The target is FliG, a switch protein of the bacterial flagellar motor. The site in question is a loop and the helices around it, and the binder is a nanobody.

Target sequence: MNQTTPPRTRHTAETSHAEERSTDDDRDAGASPASISPLRKAAIVLVSLEQSLSSQLLTHLDREAVEAVTWEIARMDRVDPDEQAVVLEEFLGMGLRRLCFVFDDLLRMDDREVRAGFHADDSEAWALALAGAAAPVRAKVLGALNASASQALQRHLENLGPFRLSDTEVAQAEITERFRGLYDQGTLDLPDPSGREEVLV

Starting nanobody: QWQLVESGGGLVQAGGSLRLSCTASGFTFGDADMGWYRQTAGNEREWVAFISPDGDTQYADSVKGRFTISRDNAKNTVYLQMNSLKPEDTAVYYCAAYLYEDSSRKTYWGQGTPVTVSS

Predicted structure:
Amino acid sequence: MNQTTPPRTRHTAETSHAEERSTDDDRDAGASPASISPLRKAAIVLVSLEQSLSSQLLTHLDREAVEAVTWEIARMDRVDPDEQAVVLEEFLGMGLRRLCFVFDDLLRMDDREVRAGFHADDSEAWALALAGAAAPVRAKVLGALNASASQALQRHLENLGPFRLSDTEVAQAEITERFRGLYDQGTLDLPDPSGREEVLV
Amino acid sequence: QWQLVESGGGLVQAGGSLRLSCTASGFTFGDADMGWYRQTAGNEREWVAFISPDGDTQYADSVKGRFTISRDNAKNTVYLQMNSLKPEDTAVYYCAAYLYEDSSRKTYWGQGTPVTVSS
Repeated sequence: MNQTTPPRTRHTAETSHAEERSTDDDRDAGASPASISPLRKAAIVLVSLEQSLSSQLLTHLDREAVEAVTWEIARMDRVDPDEQAVVLEEFLGMGLRRLCFVFDDLLRMDDREVRAGFHADDSEAWALALAGAAAPVRAKVLGALNASASQALQRHLENLGPFRLSDTEVAQAEITERFRGLYDQGTLDLPDPSGREEVLV
Repeated sequence: QWQLVESGGGLVQAGGSLRLSCTASGFTFGDADMGWYRQTAGNEREWVAFISPDGDTQYADSVKGRFTISRDNAKNTVYLQMNSLKPEDTAVYYCAAYLYEDSSRKTYWGQGTPVTVSS
């Protein structure tokens, strides 16, 4: 059961100055994802999807969650089209981040998030993954770790010995799946896939 | 249950030769990549040599031309022939098997056999 609580969906409705009251259209913040409770977001997704897909999603919830979301649906007079569009874009975007995440995306993550996915007891997997990675990705990972962990991993990489390309690909896949798991738990966030389109030539 | 047992280490004069053996049990030896590593006190293990199931070999630069890895699949044994030994070759030598668990490659070790090269 995936837990998707990305920090980026948290939108501050707080306005500290009259500049927020400029002629710009930010007054329509009521449709912002941050203003919509998680329970209401779930209700909107379920009523917006085709019935068979919504029914399938419900099978993954425990009974208390099903009851809560059913009450929220019943309390909804109608779905606001602006609110629906915002919620569905967020829902699809969270799925795309998970689906499109690859090892090279570590380059676009915060150092703290990279550290959150690192375990020293996975040193061989990390060494193999880095051996198959482009130099900028390797430098990012080594730079994100504390000095002793970074030095230990660097030494392991230097003394790895021969490996197959498939060994590096399997190691990278294992690590990306761990990051996807942490994303599902809400422990870290994954980069937006649109950033990669700018790099592709 | 798999096991790797090294033998053949000892004391030898510089310029001399030794042949290390590693006998494997508990896994399909003929399918495994095998290697030799060495370790001096206070340092990380250093890769020395590699041999694939098909007999393809690779060596660390420090031992090329002096060491030869080979295997005898009928005896489940990998060998390291060490010639022209130098004092800097002094180390504990470890046999390694590269095995797969849950699709991930893991390196597994024997207990090691000590080699001392005196000047």

Residues are numbered sequentially along each chain, with no antibody scheme. All structures here are modeled, and every effect on binding is an estimate untested by experiment.

At the start, the binder's Trp47 (framework), Phe50 and Gln58 (both CDR2) gather around Pro162 in the target loop. CDR3 meets the acidic target residues Glu124, Asp167 and Glu174 on the helices. Each variant is made from the running best and compared with it.

Is the Pro53Asp/Ser103Met variant worth pursuing for predicted binding?

Result: Yes, it is predicted to bind better. In CDR3, Ser103 only grazes the target's Val170, whereas the longer, nonpolar methionine rests against it, and the pose shifts. Position 53 in CDR2 has no lasting target contact before or after. The added hydrophobic contact is a plausible cause, but neither edit is tested alone. Both carry forward.

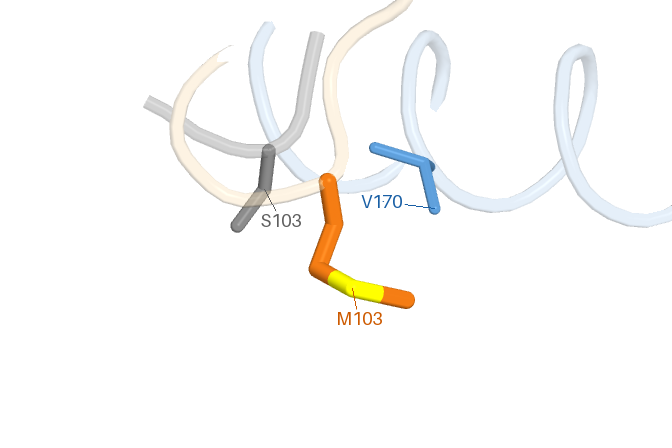
Ser103Met beside target Val170, with the old binder laid onto the new pose, the old side chain in gray, the new in orange and the target in blue. Throughout, dashed lines are the polar contacts of just the one model drawn; the text follows the consensus of the predictions, so the two can differ.

What does Ser104Tyr do to the modeled strength of the complex?

Result: It weakens the modeled complex. The CDR3 serine hydrogen-bonds to the target's Glu174. Tyrosine gives up that bond and lies against Val170 and Glu174 in a shifted pose, perhaps because its rigid ring is an awkward fit.

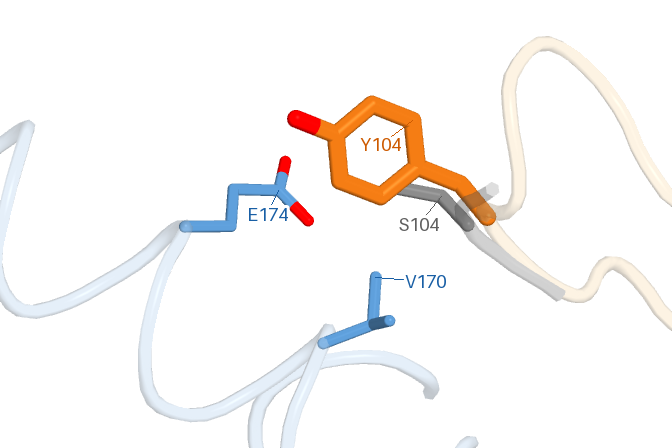
Ser104Tyr with target Val170 and Glu174.

In predicted binding, is Phe50Leu/Lys106Arg an improvement or a regression over the running best?

Result: A large predicted regression. The binder's Phe50 sits against target Pro162, while Lys106 in CDR3 only brushes target Glu124. The variant cannot be placed reliably, so its contacts are unknown. Aromatic rings stack well on proline, making the lost ring a suspect, though the two edits are not separated here.

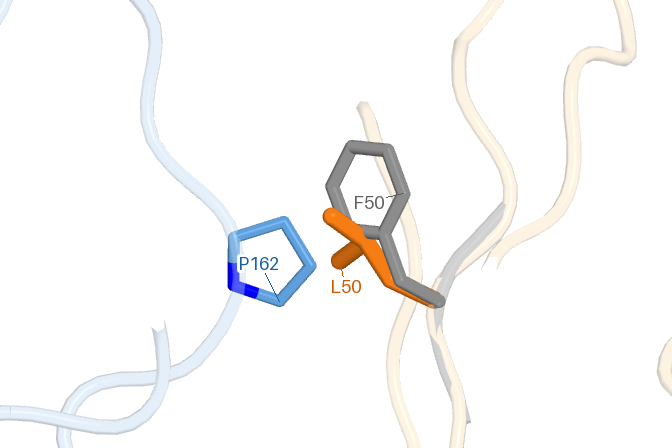
Phe50Leu near target Pro162, with the variant laid onto the earlier pose.

Assuming Gln58Ile/Ser104Pro were built, would it be expected to beat the running best at binding?

Result: Probably not; it is predicted to fall short. The binder's Gln58 leans on target Pro162, which isoleucine hardly reaches in the shifted pose. Proline at 104 trades serine's hydrogen bond for contact with target Ala125, Val170, Ala171 and Glu174. It may also constrain the CDR3 backbone unfavorably, but either edit could be responsible.

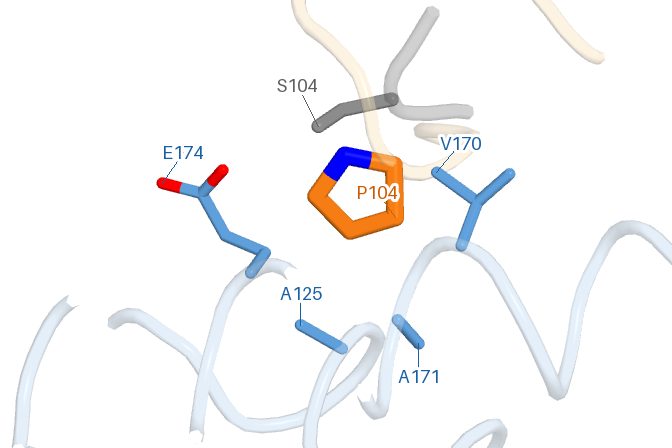
Ser104Pro among target Ala125, Val170, Ala171 and Glu174.

Do the predictions make Phe50Ile worth pursuing?

Result: No, its computed binding is far worse. With the ring that meets target Pro162 replaced, the nanobody finds no dependable placement. This edit stands alone, and isoleucine is also hydrophobic, so the position seems to need a flat aromatic face.

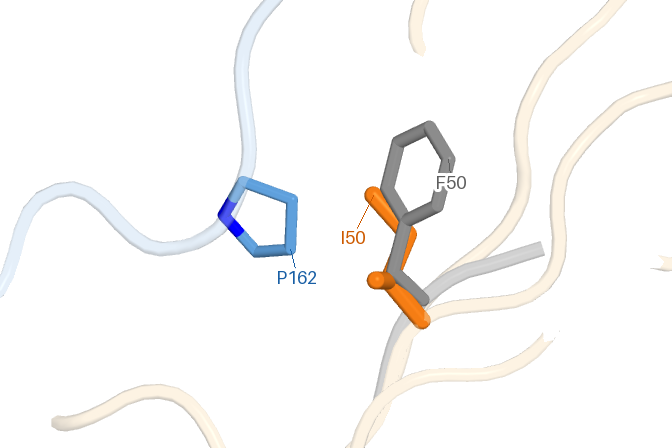
Phe50Ile beside target Pro162.

What does Tyr100Gln/Lys106Tyr do to the predicted strength of the complex?

Result: Predicted binding weakens sharply. In the running best, Tyr100 of CDR3 lies against target Arg164 and Asp167 and hydrogen-bonds to both, while Lys106 skims Glu124. The variant's position on the target is uncertain. Glutamine can form hydrogen bonds but lacks tyrosine's broad surface, which may matter; so may the new bulk at 106.

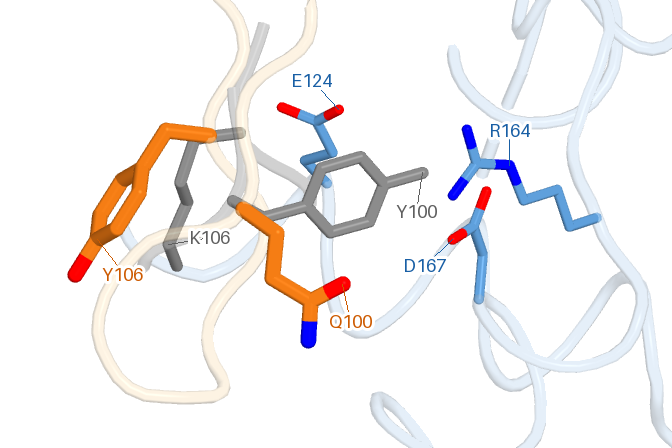
Tyr100Gln/Lys106Tyr laid onto the earlier pose, with target Glu124, Arg164 and Asp167.

Is Arg105Ile an improvement or a regression in computed binding?

Result: A severe computed regression. Arg105 in CDR3 forms salt bridges with target Glu124 and Asp167, presses against Leu128 and Asp167, and hydrogen-bonds to the backbone of Pro162. Isoleucine's short, uncharged side chain can supply none of the polar interactions, which probably explains why no convincing complex emerges.

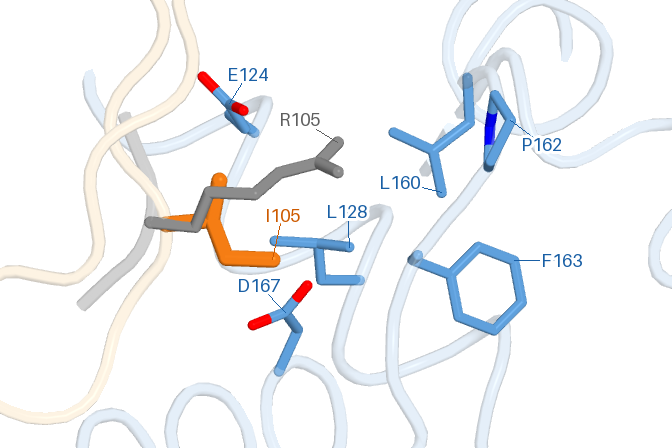
Arg105Ile laid onto the earlier pose, with target residues including Glu124, Leu128, Pro162 and Asp167.

If Tyr100Arg/Thr107Val were built, would we expect it to outbind the running best?

Result: Probably not; they are predicted to be about even. The pose shifts, and the binder's Arg100 forms a salt bridge with target Asp167 but also lies against the positively charged Arg164. In CDR3, Val107 still touches target Glu124, without the hydrogen bonds that threonine makes. Attraction, repulsion and lost bonds may roughly cancel. Neither edit is kept.

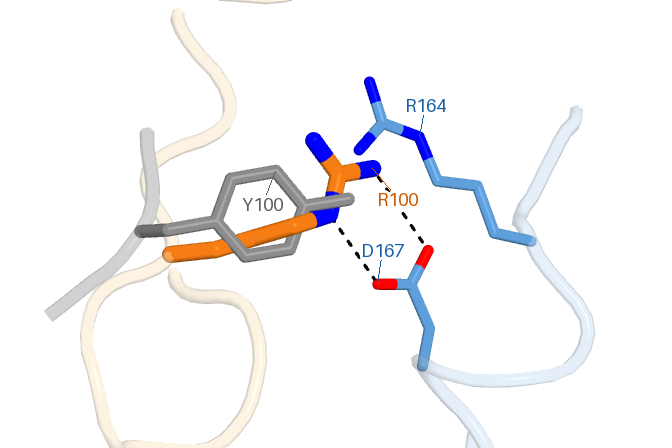
Tyr100Arg with target Arg164 and Asp167.

Is the Ser104Leu variant worth pursuing for modeled binding?

Result: Yes, it is expected to bind better, and it becomes the running best. Leucine gives up the hydrogen bond to target Glu174 and settles against Ala125, Val170 and Ala171. As the pose shifts, the binder's Arg105 gains contact with target Phe163 and loses its salt bridge to Glu124. Tyrosine and proline also touch this nonpolar patch, so leucine's advantage probably lies in its shape and flexibility.

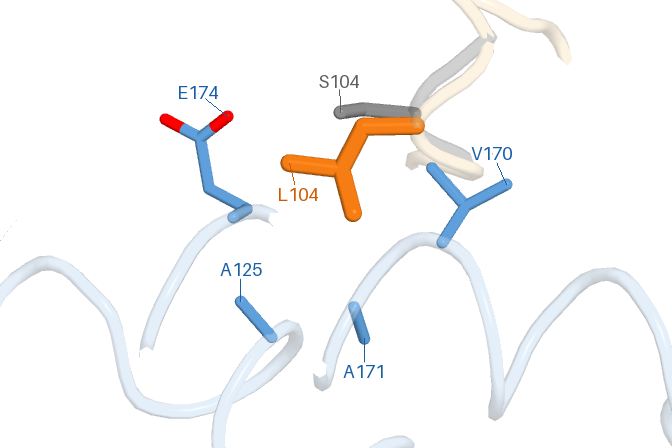
Ser104Leu among target Ala125, Val170, Ala171 and Glu174.

What does Asp102Thr/Met103Thr do to the computed strength of the complex?

Result: Nothing notable is predicted. Position 102 in CDR3 makes no persistent target contact with either residue. Threonine at 103 meets target Val170 as methionine does, suggesting that a smaller side chain can serve. The running best keeps Asp102 and Met103.

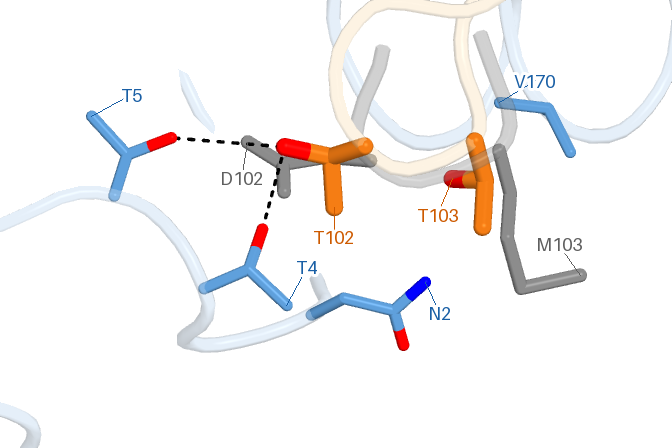
Asp102Thr/Met103Thr with target Asn2, Thr4, Thr5 and Val170, the old binder laid onto the new pose.

For predicted binding, is Gln58Leu an improvement or a regression?

Result: Neither; it is modeled as on par and is not kept. Both side chains rest on target Pro162, so glutamine's amide appears dispensable. Elsewhere, the binder's Tyr100 picks up a hydrogen bond to target Arg164, with no evident net benefit.

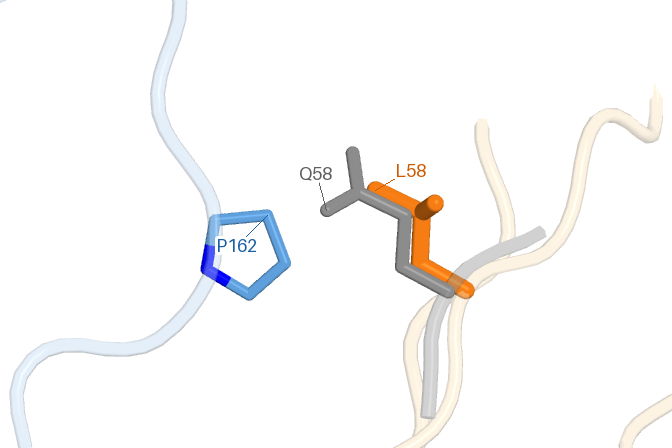
Gln58Leu beside target Pro162.

Assuming Phe50Trp were built, would it be expected to beat the running best?

Result: Probably not; the prediction is a tie. Tryptophan preserves the contact with target Pro162, although the binder's Arg105 loses touch with Phe163. Set beside the isoleucine variant, this supports a need for an aromatic ring, with no reward for a bigger one. Phe50 stays.

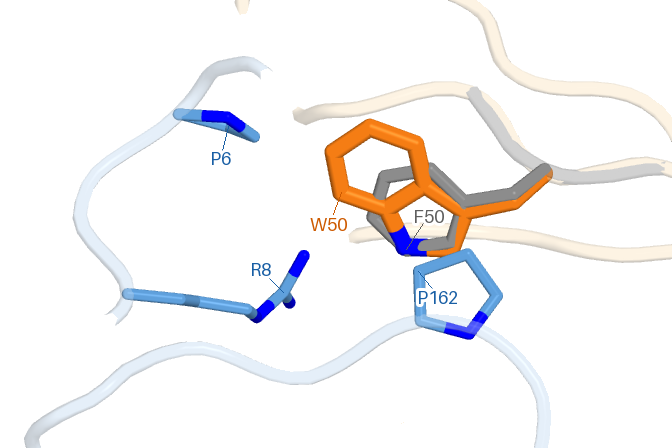
Phe50Trp with target Pro6, Arg8 and Pro162, the old binder laid onto the new pose.

Is Gln58Ile on its own worth pursuing?

Result: Not for binding, which is predicted to be about the same, so Gln58 stays. This time isoleucine holds the contact with target Pro162. That points to proline as the trouble in Gln58Ile/Ser104Pro, although the running best has changed since then.

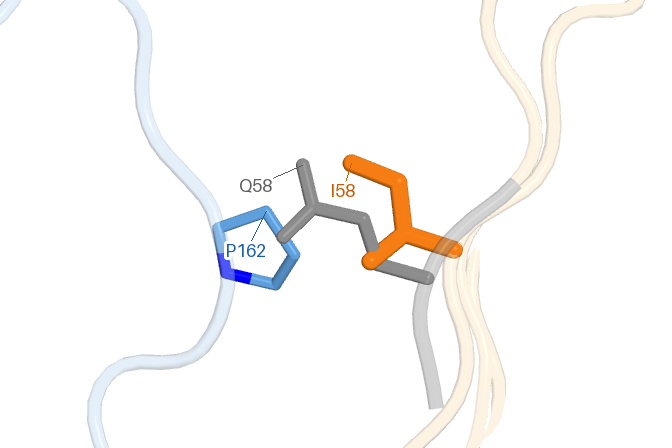
Gln58Ile beside target Pro162.

What does Arg105Asn/Lys106Asn do to the modeled strength of the complex?

Result: It greatly weakens predicted binding. No trustworthy pose remains. Asparagine is neutral and probably too short to reproduce Arg105's salt bridge to target Asp167, its bond to the Pro162 backbone, or its contact with Leu128 and Phe163. The binder's Lys106 scarcely meets target Glu124, so position 105 is the likelier cause, in line with Arg105Ile.

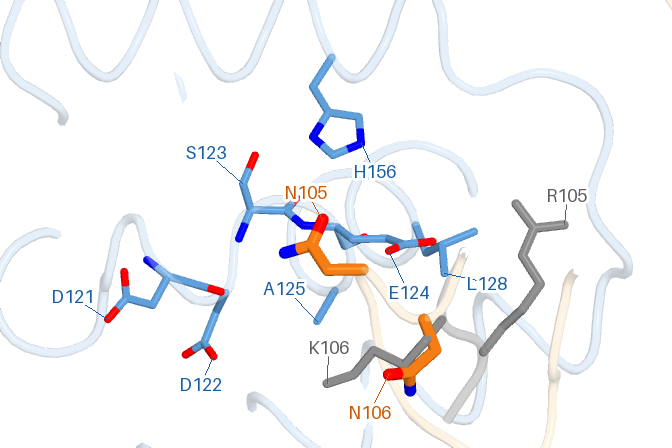
Arg105Asn/Lys106Asn laid onto the earlier pose, with target residues including Glu124, Ala125 and Leu128.

In computed binding, is Phe50Glu/Tyr100His an improvement or a regression?

Result: A large predicted regression. The binder has no well-defined position on the target. Glutamate puts a charge where phenylalanine's ring meets target Pro162, and the shorter histidine may miss Tyr100's hydrogen bond and close contact with target Asp167. Either edit, or both, could account for the loss.

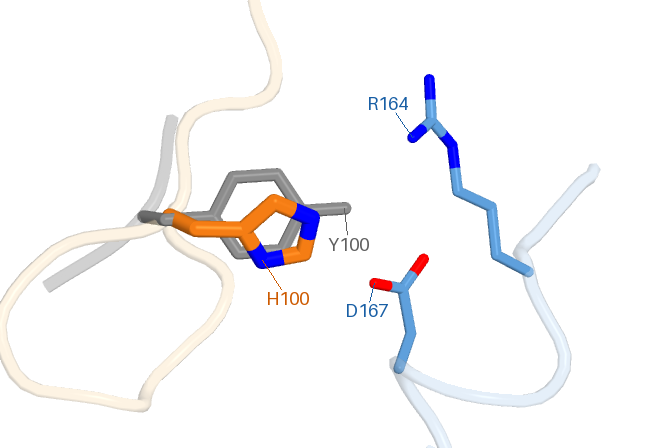
Tyr100His laid onto the earlier pose, with target Arg164 and Asp167.

The best design overall is Pro53Asp/Ser103Met/Ser104Leu. It is predicted to bind far better than the start, with moderate confidence in the modeled interface.

Final nanobody: QWQLVESGGGLVQAGGSLRLSCTASGFTFGDADMGWYRQTAGNEREWVAFISDDGDTQYADSVKGRFTISRDNAKNTVYLQMNSLKPEDTAVYYCAAYLYEDMLRKTYWGQGTPVTVSS

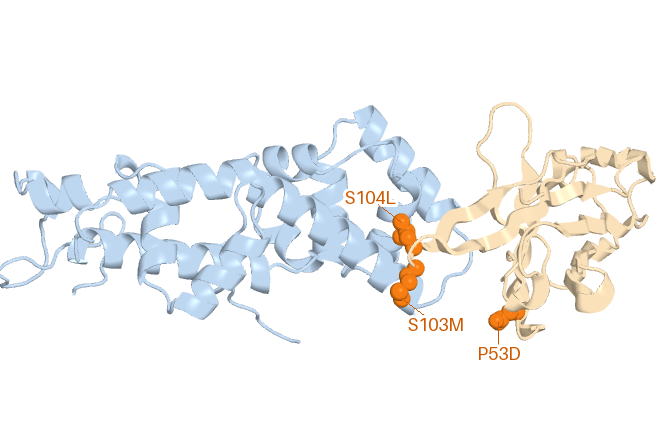
The whole final complex, with the target in pale blue, the binder in pale orange and the side chains that differ from the start as orange spheres.

Against this target, the predictions favor an aromatic ring at binder position 50, phenylalanine or tryptophan, facing target Pro162. They favor arginine at 105, whose length and charge let it reach both Asp167 and the loop backbone. At 104, leucine fares best among the residues tried against the target's Ala125, Val170 and Ala171. At 103, methionine or threonine supplies contact with Val170, though both appear only in paired edits.

Binder position 100 seems to want a long side chain that can bond to target Asp167, either tyrosine or possibly arginine. Position 58 is more forgiving, accepting glutamine, leucine or isoleucine. The binder's Asp33, Tyr37, Glu44 and Trp47 also contact the target but are never varied, and Thr107 hydrogen-bonds to target Glu124 without appearing essential.

The predictions argue against losing the ring at 50, replacing Arg105 with a short neutral residue, or putting tyrosine, and probably proline, at 104. Glutamine or histidine at 100 and replacements for Lys106 also call for caution, though their individual effects are unresolved.